The target is a bacterial pentapeptide repeat-containing protein.

Target sequence: MPYFSDQTFQTLNAADFQIGEYDSCSFVSCNFSNINFHGASFENCSFKDCDLSNAKVSGVSFQQVKFERCKILGVHFNSANPFLLEFNFQNCQLDYCNFFNLQLKKSIFQNCRLLEVDFSQTDLSGVSFVGSDLSGTVFDRTNLEKADFREAIHYRLDPETNKIKGAKFDLEGLPGLLGKWGIKIG

Starting minibinder sequence: GYDELLEGVEDEEAKARLIELLEKYKKTGMREYKNQIIKIAQGLDIEDEDEKTALGRRIMKRLREYRRELVRRGIIYDYDDIDRLLR

Predicted structure:
């Protein structure tokens, strides 16, 4: 299996991608939609302006990986290799992704669209959701201690079933914590 | 030293195996040793998840340093170097 280091890959399609170990590599403007990444390992890598929608990531290692301006629809990250799993998403579309039951402390989801994402049973302590749209996203038995929801919108979560001590919210977003009681705010 | 790297590993048999594999990887860069190191590290019974994560990160950093050193010394090659040599 090949090992790549300190390289930039541009404008690849799924057929051009070689399964291997990638260390400190950058992928720019690549179309990896529907790719099967099984067997790949990414350490200290970045994806910029890429489409990874419906990528299969079972067993894939993501260590210190940054995604910027990527379209990442319907990816089951909960199937990735949990060893040192950590994400930094900036300005990404992550609709319908699954992060169920992962350890993602201090991960970053900044200025992202997160439509109907599953974060149930995920450890997101210290996470940043700054500027993100969380419409339909599920938080159930989720650790959100010290999470940053400032400038985030459309989140709904139950403070009694999620850990939220120290989490930051904007005043305008607080109704998202009250939905279980059926109140009307006017 | 391995004492600092493997701080917090109380299972002496696992620690000895990790040291053996780390030495083999340091000399060869072979993926099999890296995979075995990762498997052992994942299986360690460390209840504090932050400590387990920190250990894993220290180990992976050391493995990257070893491999990069082997490449620098010309003992092994990255894919682009191999491709260039075969042309």
């Amino acid at each position: 299996m090949p090992y790549f280091s300190d390289q930039t890959f541009q404008t690849l399609n799924a057929a051009d991608f070689q399964i291997g170990e990638y260390d400190s590599c950058s992928f720019v403007s690549c179309n990896f939609s529907n790719i099967n990444f099984h067997g790949a390992s990414f350490e200290n890598c970045s994806f910029k302006d890429c489409d990874l929608s419906n990528a299969k990531v079972s067993g894939v290692s993501f260590q210190q990986v940054k995604f910027e301006r990527c379209k990442i629809l319907g990816v089951h990250f909960n199937s990735a290799n949990p060893f040192l799993l950590e994400f930094n998403f900036q300005n990404c579309q992550l609709d319908y992704c699954n992060f169920f039951n992962l350890q993602l402390k201090k991960s970053i989801f900044q200025n992202c669209r997160l439509l109907e994402v599953d974060f149930s049973q995920t450890d997101l302590s210290g996470v940043s959701f700054v500027g993100s749209d969380l419409s339909g996203t599920v938080f159930d038995r989720t650790n959100l201690e010290k999470a940053d929801f400032r400038e985030a919108i459309h989140y709904r979560l139950d403070p009694e079933t999620n850990k939220i001590k120290g989490a930051k919210f904007d005043l305008e977003g607080l109704p998202g914590l009250l939905g279980k009681w059926g109140i009307k705010i006017g | 030293g391995y004492d600092e790297l493997l701080e917090g590993v109380e299972d002496e048999e696992a620690k000895a195996r990790l040291i053996e594999l780390l030495e083999k990887y340091k000399k060869t860069g072979m993926r099999e040793y890296k995979n075995q190191i990762i498997k052992i590290a994942q299986g360690l019974d460390i209840e504090d998840e932050d400590e387990k994560t920190a250990l894993g990160r220290r180990i992976m950093k050391r493995l990257r340093e070893y491999r990069r050193e082997l490449v620098r010394r010309g003992i092994i090659y990255d894919y682009d170097d191999i491709d260039r040599l075969l042309r």

All structures and binding effects described here are computed, not measured.

Is predicted binding to the target preserved in the binder's Arg31→Tyr mutant?

Yes, it is essentially preserved. Arg31, on the binder's second helix, rests against the target's Met1 and Glu21 and forms a salt bridge with the glutamate. Tyrosine touches the same residues without the charge pairing. Elsewhere, the binder's Asp78 meets the target's Tyr3, and the binder's Tyr79 meets the target's Gln18. The salt bridge from position 31 appears dispensable, and the starting design remains the running best.

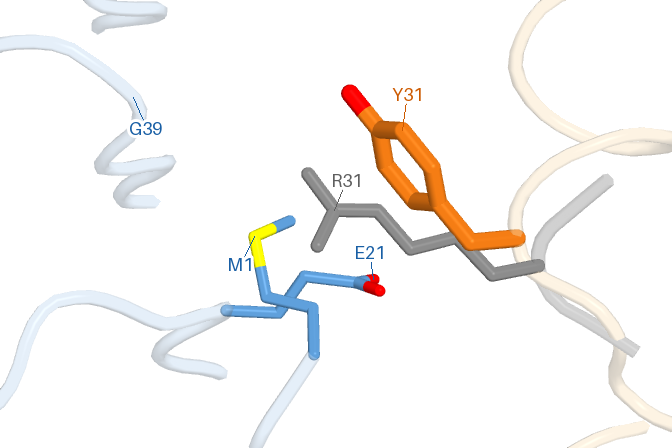
Arg31→Tyr is shown with the old side chain in gray, the new one in orange, and the target's Met1, Glu21 and Gly39 in blue. Throughout, dashed lines are the polar contacts of just the one model drawn; the text follows the consensus of the predictions, so the two can differ.

Is Arg67→Lys an upgrade over the running best for predicted binding?

Yes, it's a predicted upgrade, and the change is carried forward. Both side chains, extending from the binder's third helix, lie against the target's Tyr3. With lysine in place, the binder's Val71 also reaches that ring. Lysine keeps the positive charge but has a smaller tip, which may let the helix settle more closely around the tyrosine.

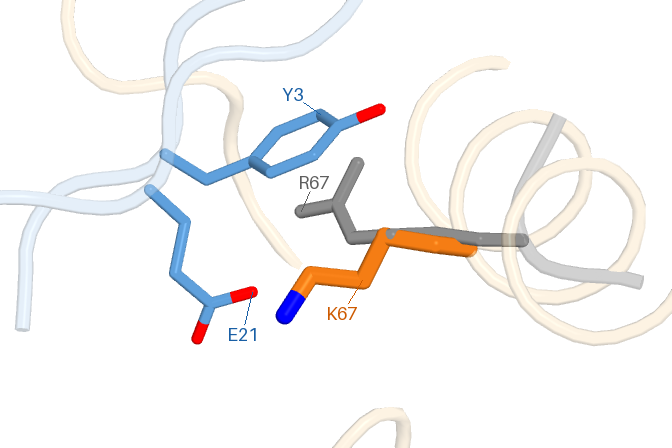
Arg67→Lys is shown beside the target's Tyr3 and Glu21.

Is it true that Tyr79→Gln would leave modelled binding unaffected?

Yes, it is essentially unaffected in the model. Tyr79, on the binder's fourth helix, makes a backbone-to-backbone hydrogen bond with the target's Tyr3 and leans on the target's Phe4 and Gln18. Glutamine holds no consistent contact in this mutant, and the contacts don't explain why that costs so little. The running best keeps its tyrosine.

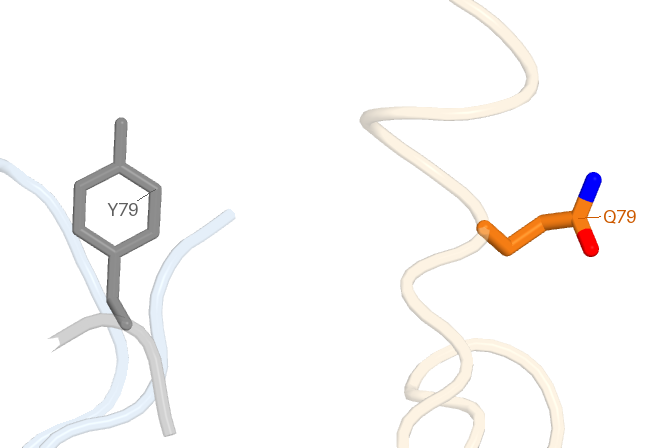
Tyr79→Gln is shown with the old binder overlaid on the new pose and no target residue near enough to draw.

In the computational model, does Asp80→Gly tighten or loosen the complex?

It tightens the modelled complex, so Gly80 joins Lys67 in the running best. Asp80, on the fourth helix, sits against the target's Gln7, whereas glycine only grazes the target's Tyr3, Phe4 and Gln7. Farther away, the target's Glu21 changes partners: it gains a salt bridge with the binder's Lys67, while losing its bridge to the binder's Lys34 and its packing with the binder's Arg31. Glycine's small size and backbone freedom may allow the binder to seat itself differently, which would make the benefit indirect.

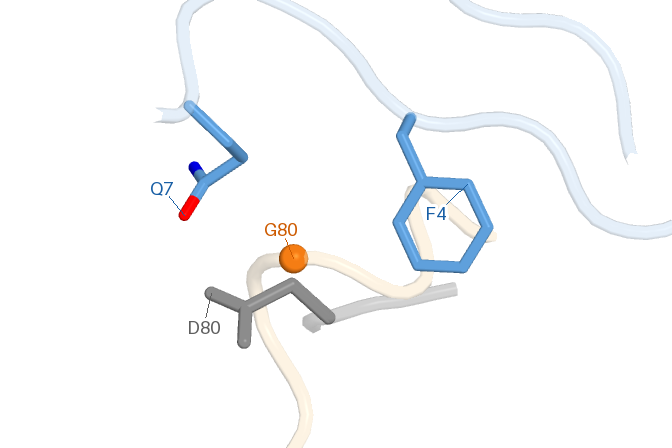
Asp80→Gly is shown with the target's Phe4 and Gln7.

Arg64→His: keep or toss, going by predicted binding?

Toss; predicted binding worsens. Arg64, on the third helix, lies across the target's Asp23 and Glu43 and forms a salt bridge with the latter. Histidine offers just a hydrogen bond to that aspartate. Being shorter and mostly uncharged at neutral pH, it is probably a poorer match for this acidic patch.

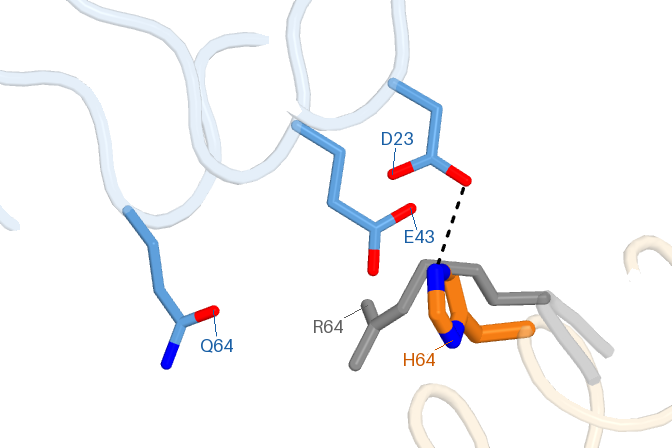
Arg64→His is shown among the target's Asp23, Glu43 and Gln64.

Could you tell me whether Arg31→Asp tends to improve or spoil computed binding?

It seems to do neither, and the change is not adopted. In the running best, Arg31 forms a salt bridge with the target's Glu21 and a hydrogen bond to the backbone of the target's Gly39. Aspartate gives these up and puts a negative charge near the glutamate. However, the binder's Lys34 regains its bridge to that glutamate, which may offset the repulsion.

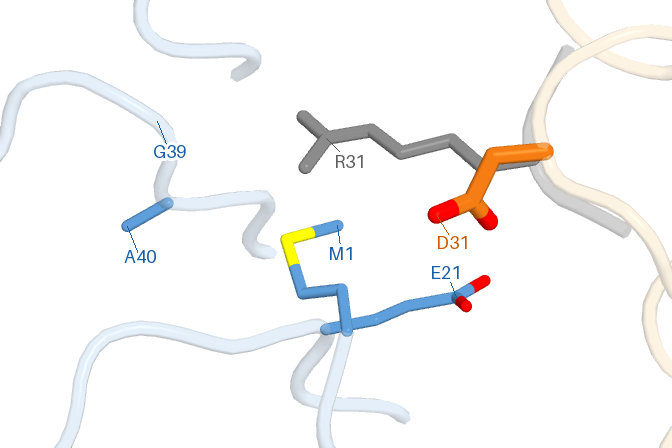
Arg31→Asp is shown near the target's Met1, Glu21, Gly39 and Ala40.

Is predicted binding preserved in the Tyr79→Gln mutant now that the binder carries Gly80?

It is preserved and improved in the prediction, and Gln79 enters the running best. Like the tyrosine it replaces, glutamine nestles against the target's Pro2 and Phe4 and keeps the backbone hydrogen bond with the target's Tyr3. The binder's Asp83 also gains a hydrogen bond to the target's Gln18, perhaps because a slimmer polar neighbor leaves it room. The same change made no clear difference beside Asp80, so its value appears to depend on the residue next door.

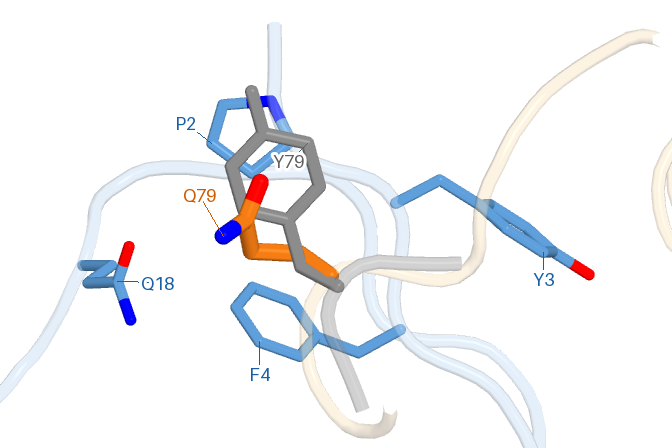
Tyr79→Gln is shown with the target's Pro2, Tyr3, Phe4 and Gln18.

Is Asp83→Tyr expected to be an upgrade over the running best for binding?

No, it's a predicted downgrade, and Asp83 stays. On the fourth helix, the aspartate hydrogen-bonds to the target's Gln18, while tyrosine finds no lasting partner. The binder's Arg84 also loses its hydrogen bond to the target's Gln7. A new contact between the binder's Asp78 and the target's Tyr3 apparently cannot make up for these polar links.

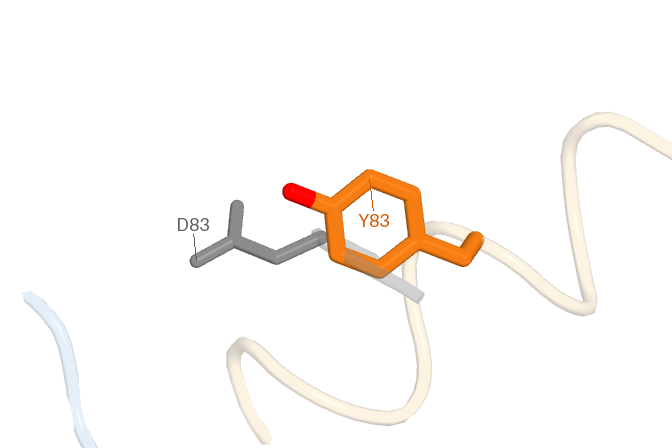
Asp83→Tyr is shown with the old binder overlaid on the new pose and no target residue within drawing distance.

Is it true that Val71→Phe would leave predicted binding unaffected?

No, predicted binding would drop sharply, so the valine is retained. Either side chain on the third helix touches the target's Tyr3, but with phenylalanine the surrounding contacts suffer. The binder's Arg64 no longer lies against the target's Glu43, its Lys67 loses the salt bridge to the target's Glu21, and its Arg68 loses a hydrogen bond to the target's Ser24. The larger ring plausibly acts as a wedge that displaces the helix.

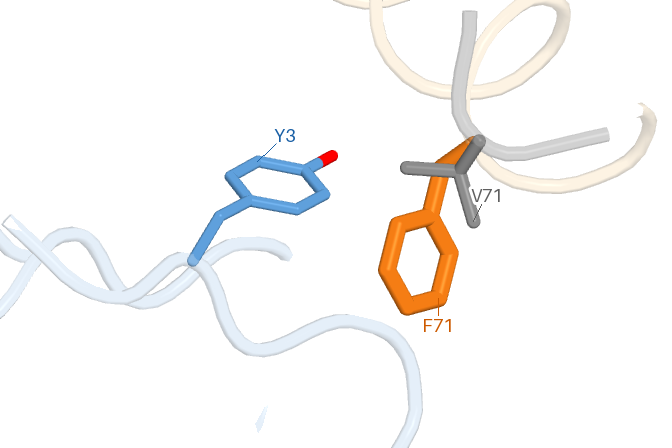
Val71→Phe is shown next to the target's Tyr3.

In the model, does Gln42→Ser tighten or loosen the complex with the target?

Neither; the modelled complex is about as tight as before, and the running best stands. Gln42, on the second helix, rests on the target's Phe83, a loop residue that the shorter serine scarcely reaches. This suggests that the glutamine's contact contributes little.

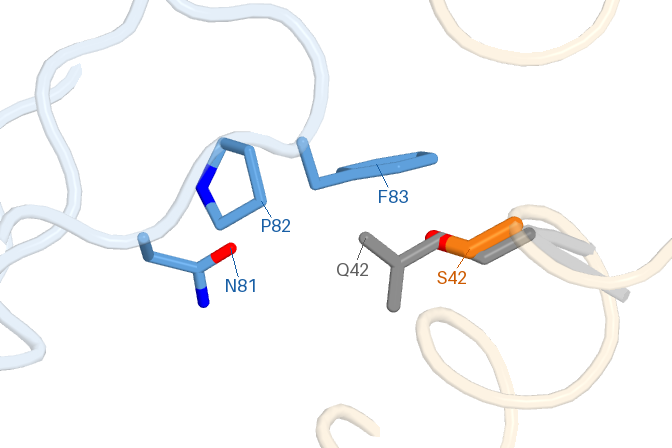
Gln42→Ser is shown alongside the target's Asn81, Pro82 and Phe83.

Gln79→Ile: keep or toss, as far as computed binding goes?

Toss; computed binding is far worse. Isoleucine preserves glutamine's contacts with the target's Pro2 and Phe4, as well as the backbone bond to the target's Tyr3. The losses lie farther along the binder's fourth helix, where Asp83 and Arg84 stop hydrogen-bonding to the target's Gln18 and Gln7, respectively. Unlike glutamine or tyrosine, isoleucine branches right next to the backbone, and that shape may shift the helix away from its partners.

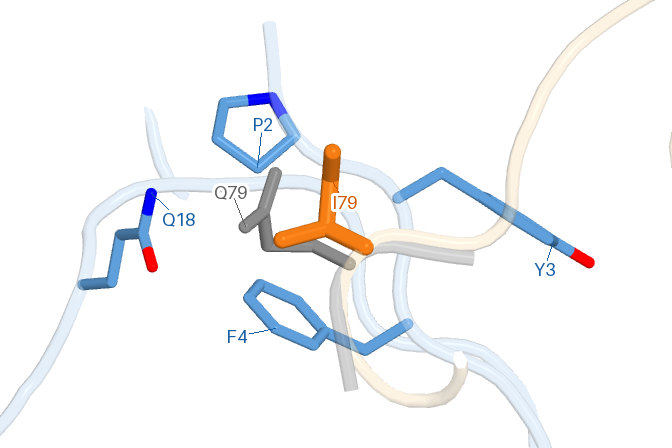
Gln79→Ile is shown with the target's Pro2, Tyr3, Phe4 and Gln18.

Could you let me know whether Lys67→Phe tends to improve or spoil predicted binding?

It spoils predicted binding badly, and Lys67 stays. Lysine lays its hydrocarbon stem against the target's Tyr3 and pairs its charged tip with the target's Glu21. The mutant cannot be placed reliably on the target, so its contacts are unknown. A rigid, uncharged ring may simply be unsuited to a site that accepts the flexible, positive lysine and arginine.

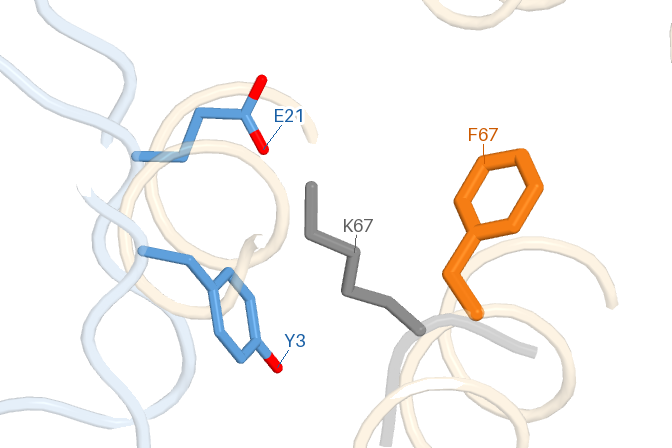
Lys67→Phe is shown overlaid on the earlier design's pose, with the target's Tyr3 and Glu21.

Is modelled binding to the target preserved in the Arg31→Ala mutant?

Yes, it is essentially preserved, and the running best is unchanged. Here Arg31 touches the target's Glu21 and hydrogen-bonds to the backbone of the target's Gly39, while alanine merely brushes the glutamate. The binder's Lys34 picks up a salt bridge to that glutamate, and the binder's Asp50 loses one to the target's Lys105. Position 31 seems to need neither length nor charge.

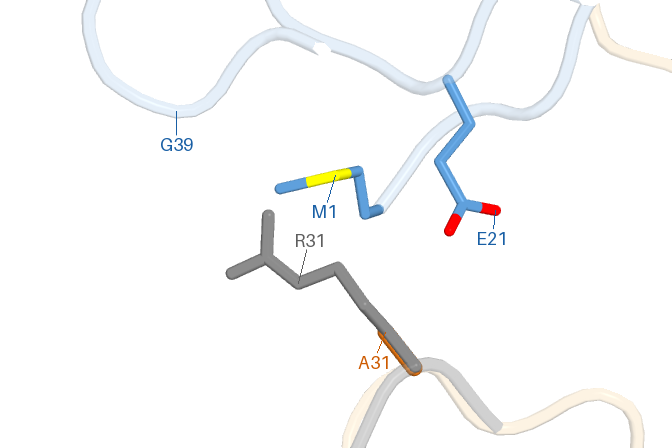
Arg31→Ala is shown near the target's Met1, Glu21 and Gly39.

Is Ala41→Ile an upgrade over the running best for computed binding?

Yes, it's a computed upgrade, and Ile41 is carried forward. From the second helix, alanine hardly reaches the target's Phe83, whereas isoleucine sits against the ring. The larger hydrophobic side chain probably buries more of that aromatic surface, outweighing a lost contact between the binder's Met60 and the target's Gln63.

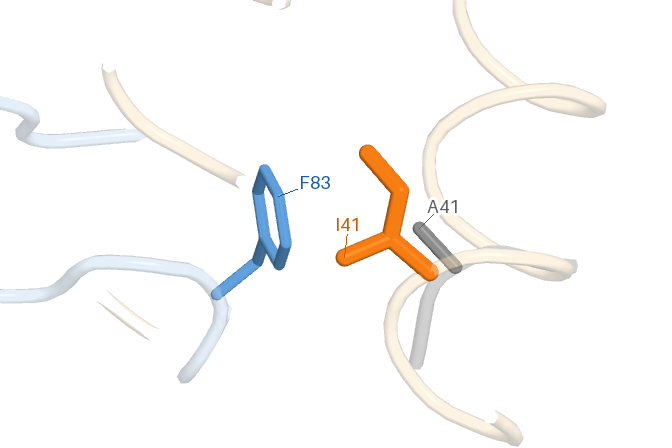
Ala41→Ile is shown beside the target's Phe83.

Is it true that Arg31→Leu would leave predicted binding unaffected?

Yes, it is essentially unaffected, so Arg31 remains. Leucine lies against the target's Met1 and Glu21 just as arginine does, and the binder's Lys34 again forms a salt bridge with that glutamate. Having another positive side chain close by may be why position 31 tolerates such different residues.

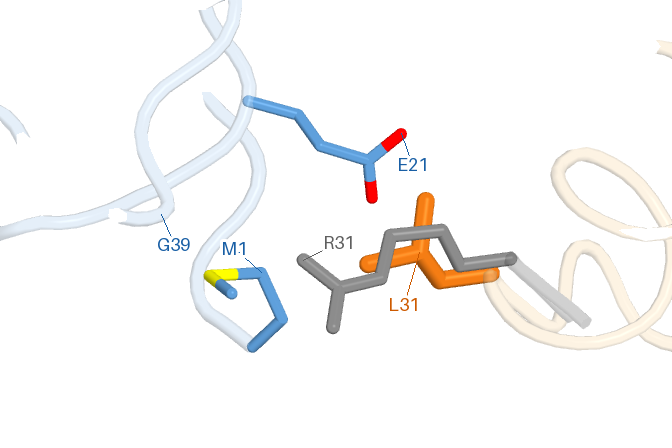
Arg31→Leu is shown with the target's Met1, Glu21 and Gly39.

Which design ranks highest overall?

It is the one carrying Ala41→Ile + Arg67→Lys + Tyr79→Gln + Asp80→Gly. It is predicted to bind far better than the starting design, and its interface is modelled with confidence.

Final sequence: GYDELLEGVEDEEAKARLIELLEKYKKTGMREYKNQIIKIIQGLDIEDEDEKTALGRRIMKRLREYKRELVRRGIIYDQGDIDRLLR

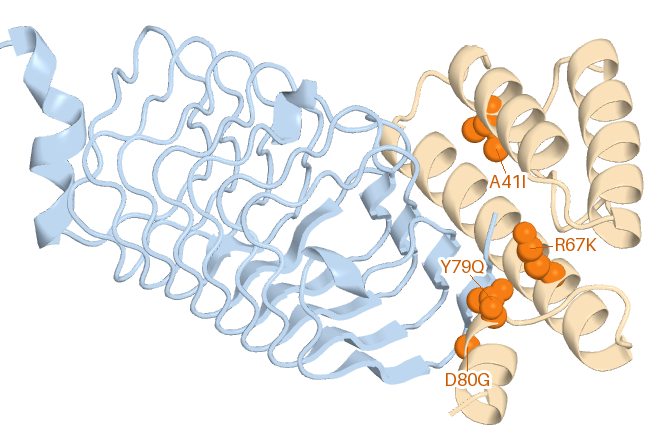
The whole final complex is shown with the target in pale blue, the binder in pale orange, and the side chains that differ from the start as orange spheres.

What does this target want from a binder?

The predictions favor long, positive side chains on the binder's third helix, facing the target's acidic residues. Arginine at 64 pairs with the target's Asp23 and Glu43, and lysine, preferred over arginine at 67, spans the target's Tyr3 and Glu21. A compact valine at 71 suits the space beside that tyrosine. The binder's Arg57 and Arg68 also form salt bridges, though neither is varied here.

On the second helix, the predictions favor a hydrophobic residue at 41 large enough to reach the target's Phe83, such as isoleucine, while positions 31 and 42 tolerate the changes tried. On the fourth, they favor glycine at 80 and, alongside it, glutamine at 79, with Asp83 and Arg84 hydrogen-bonding to the target's Gln18 and Gln7.

They argue against histidine at 64, phenylalanine at 67 or 71, isoleucine at 79 and tyrosine at 83. As positions 71 and 79 suggest, a side chain needs to keep its own contacts and also leave its neighbors within reach of theirs.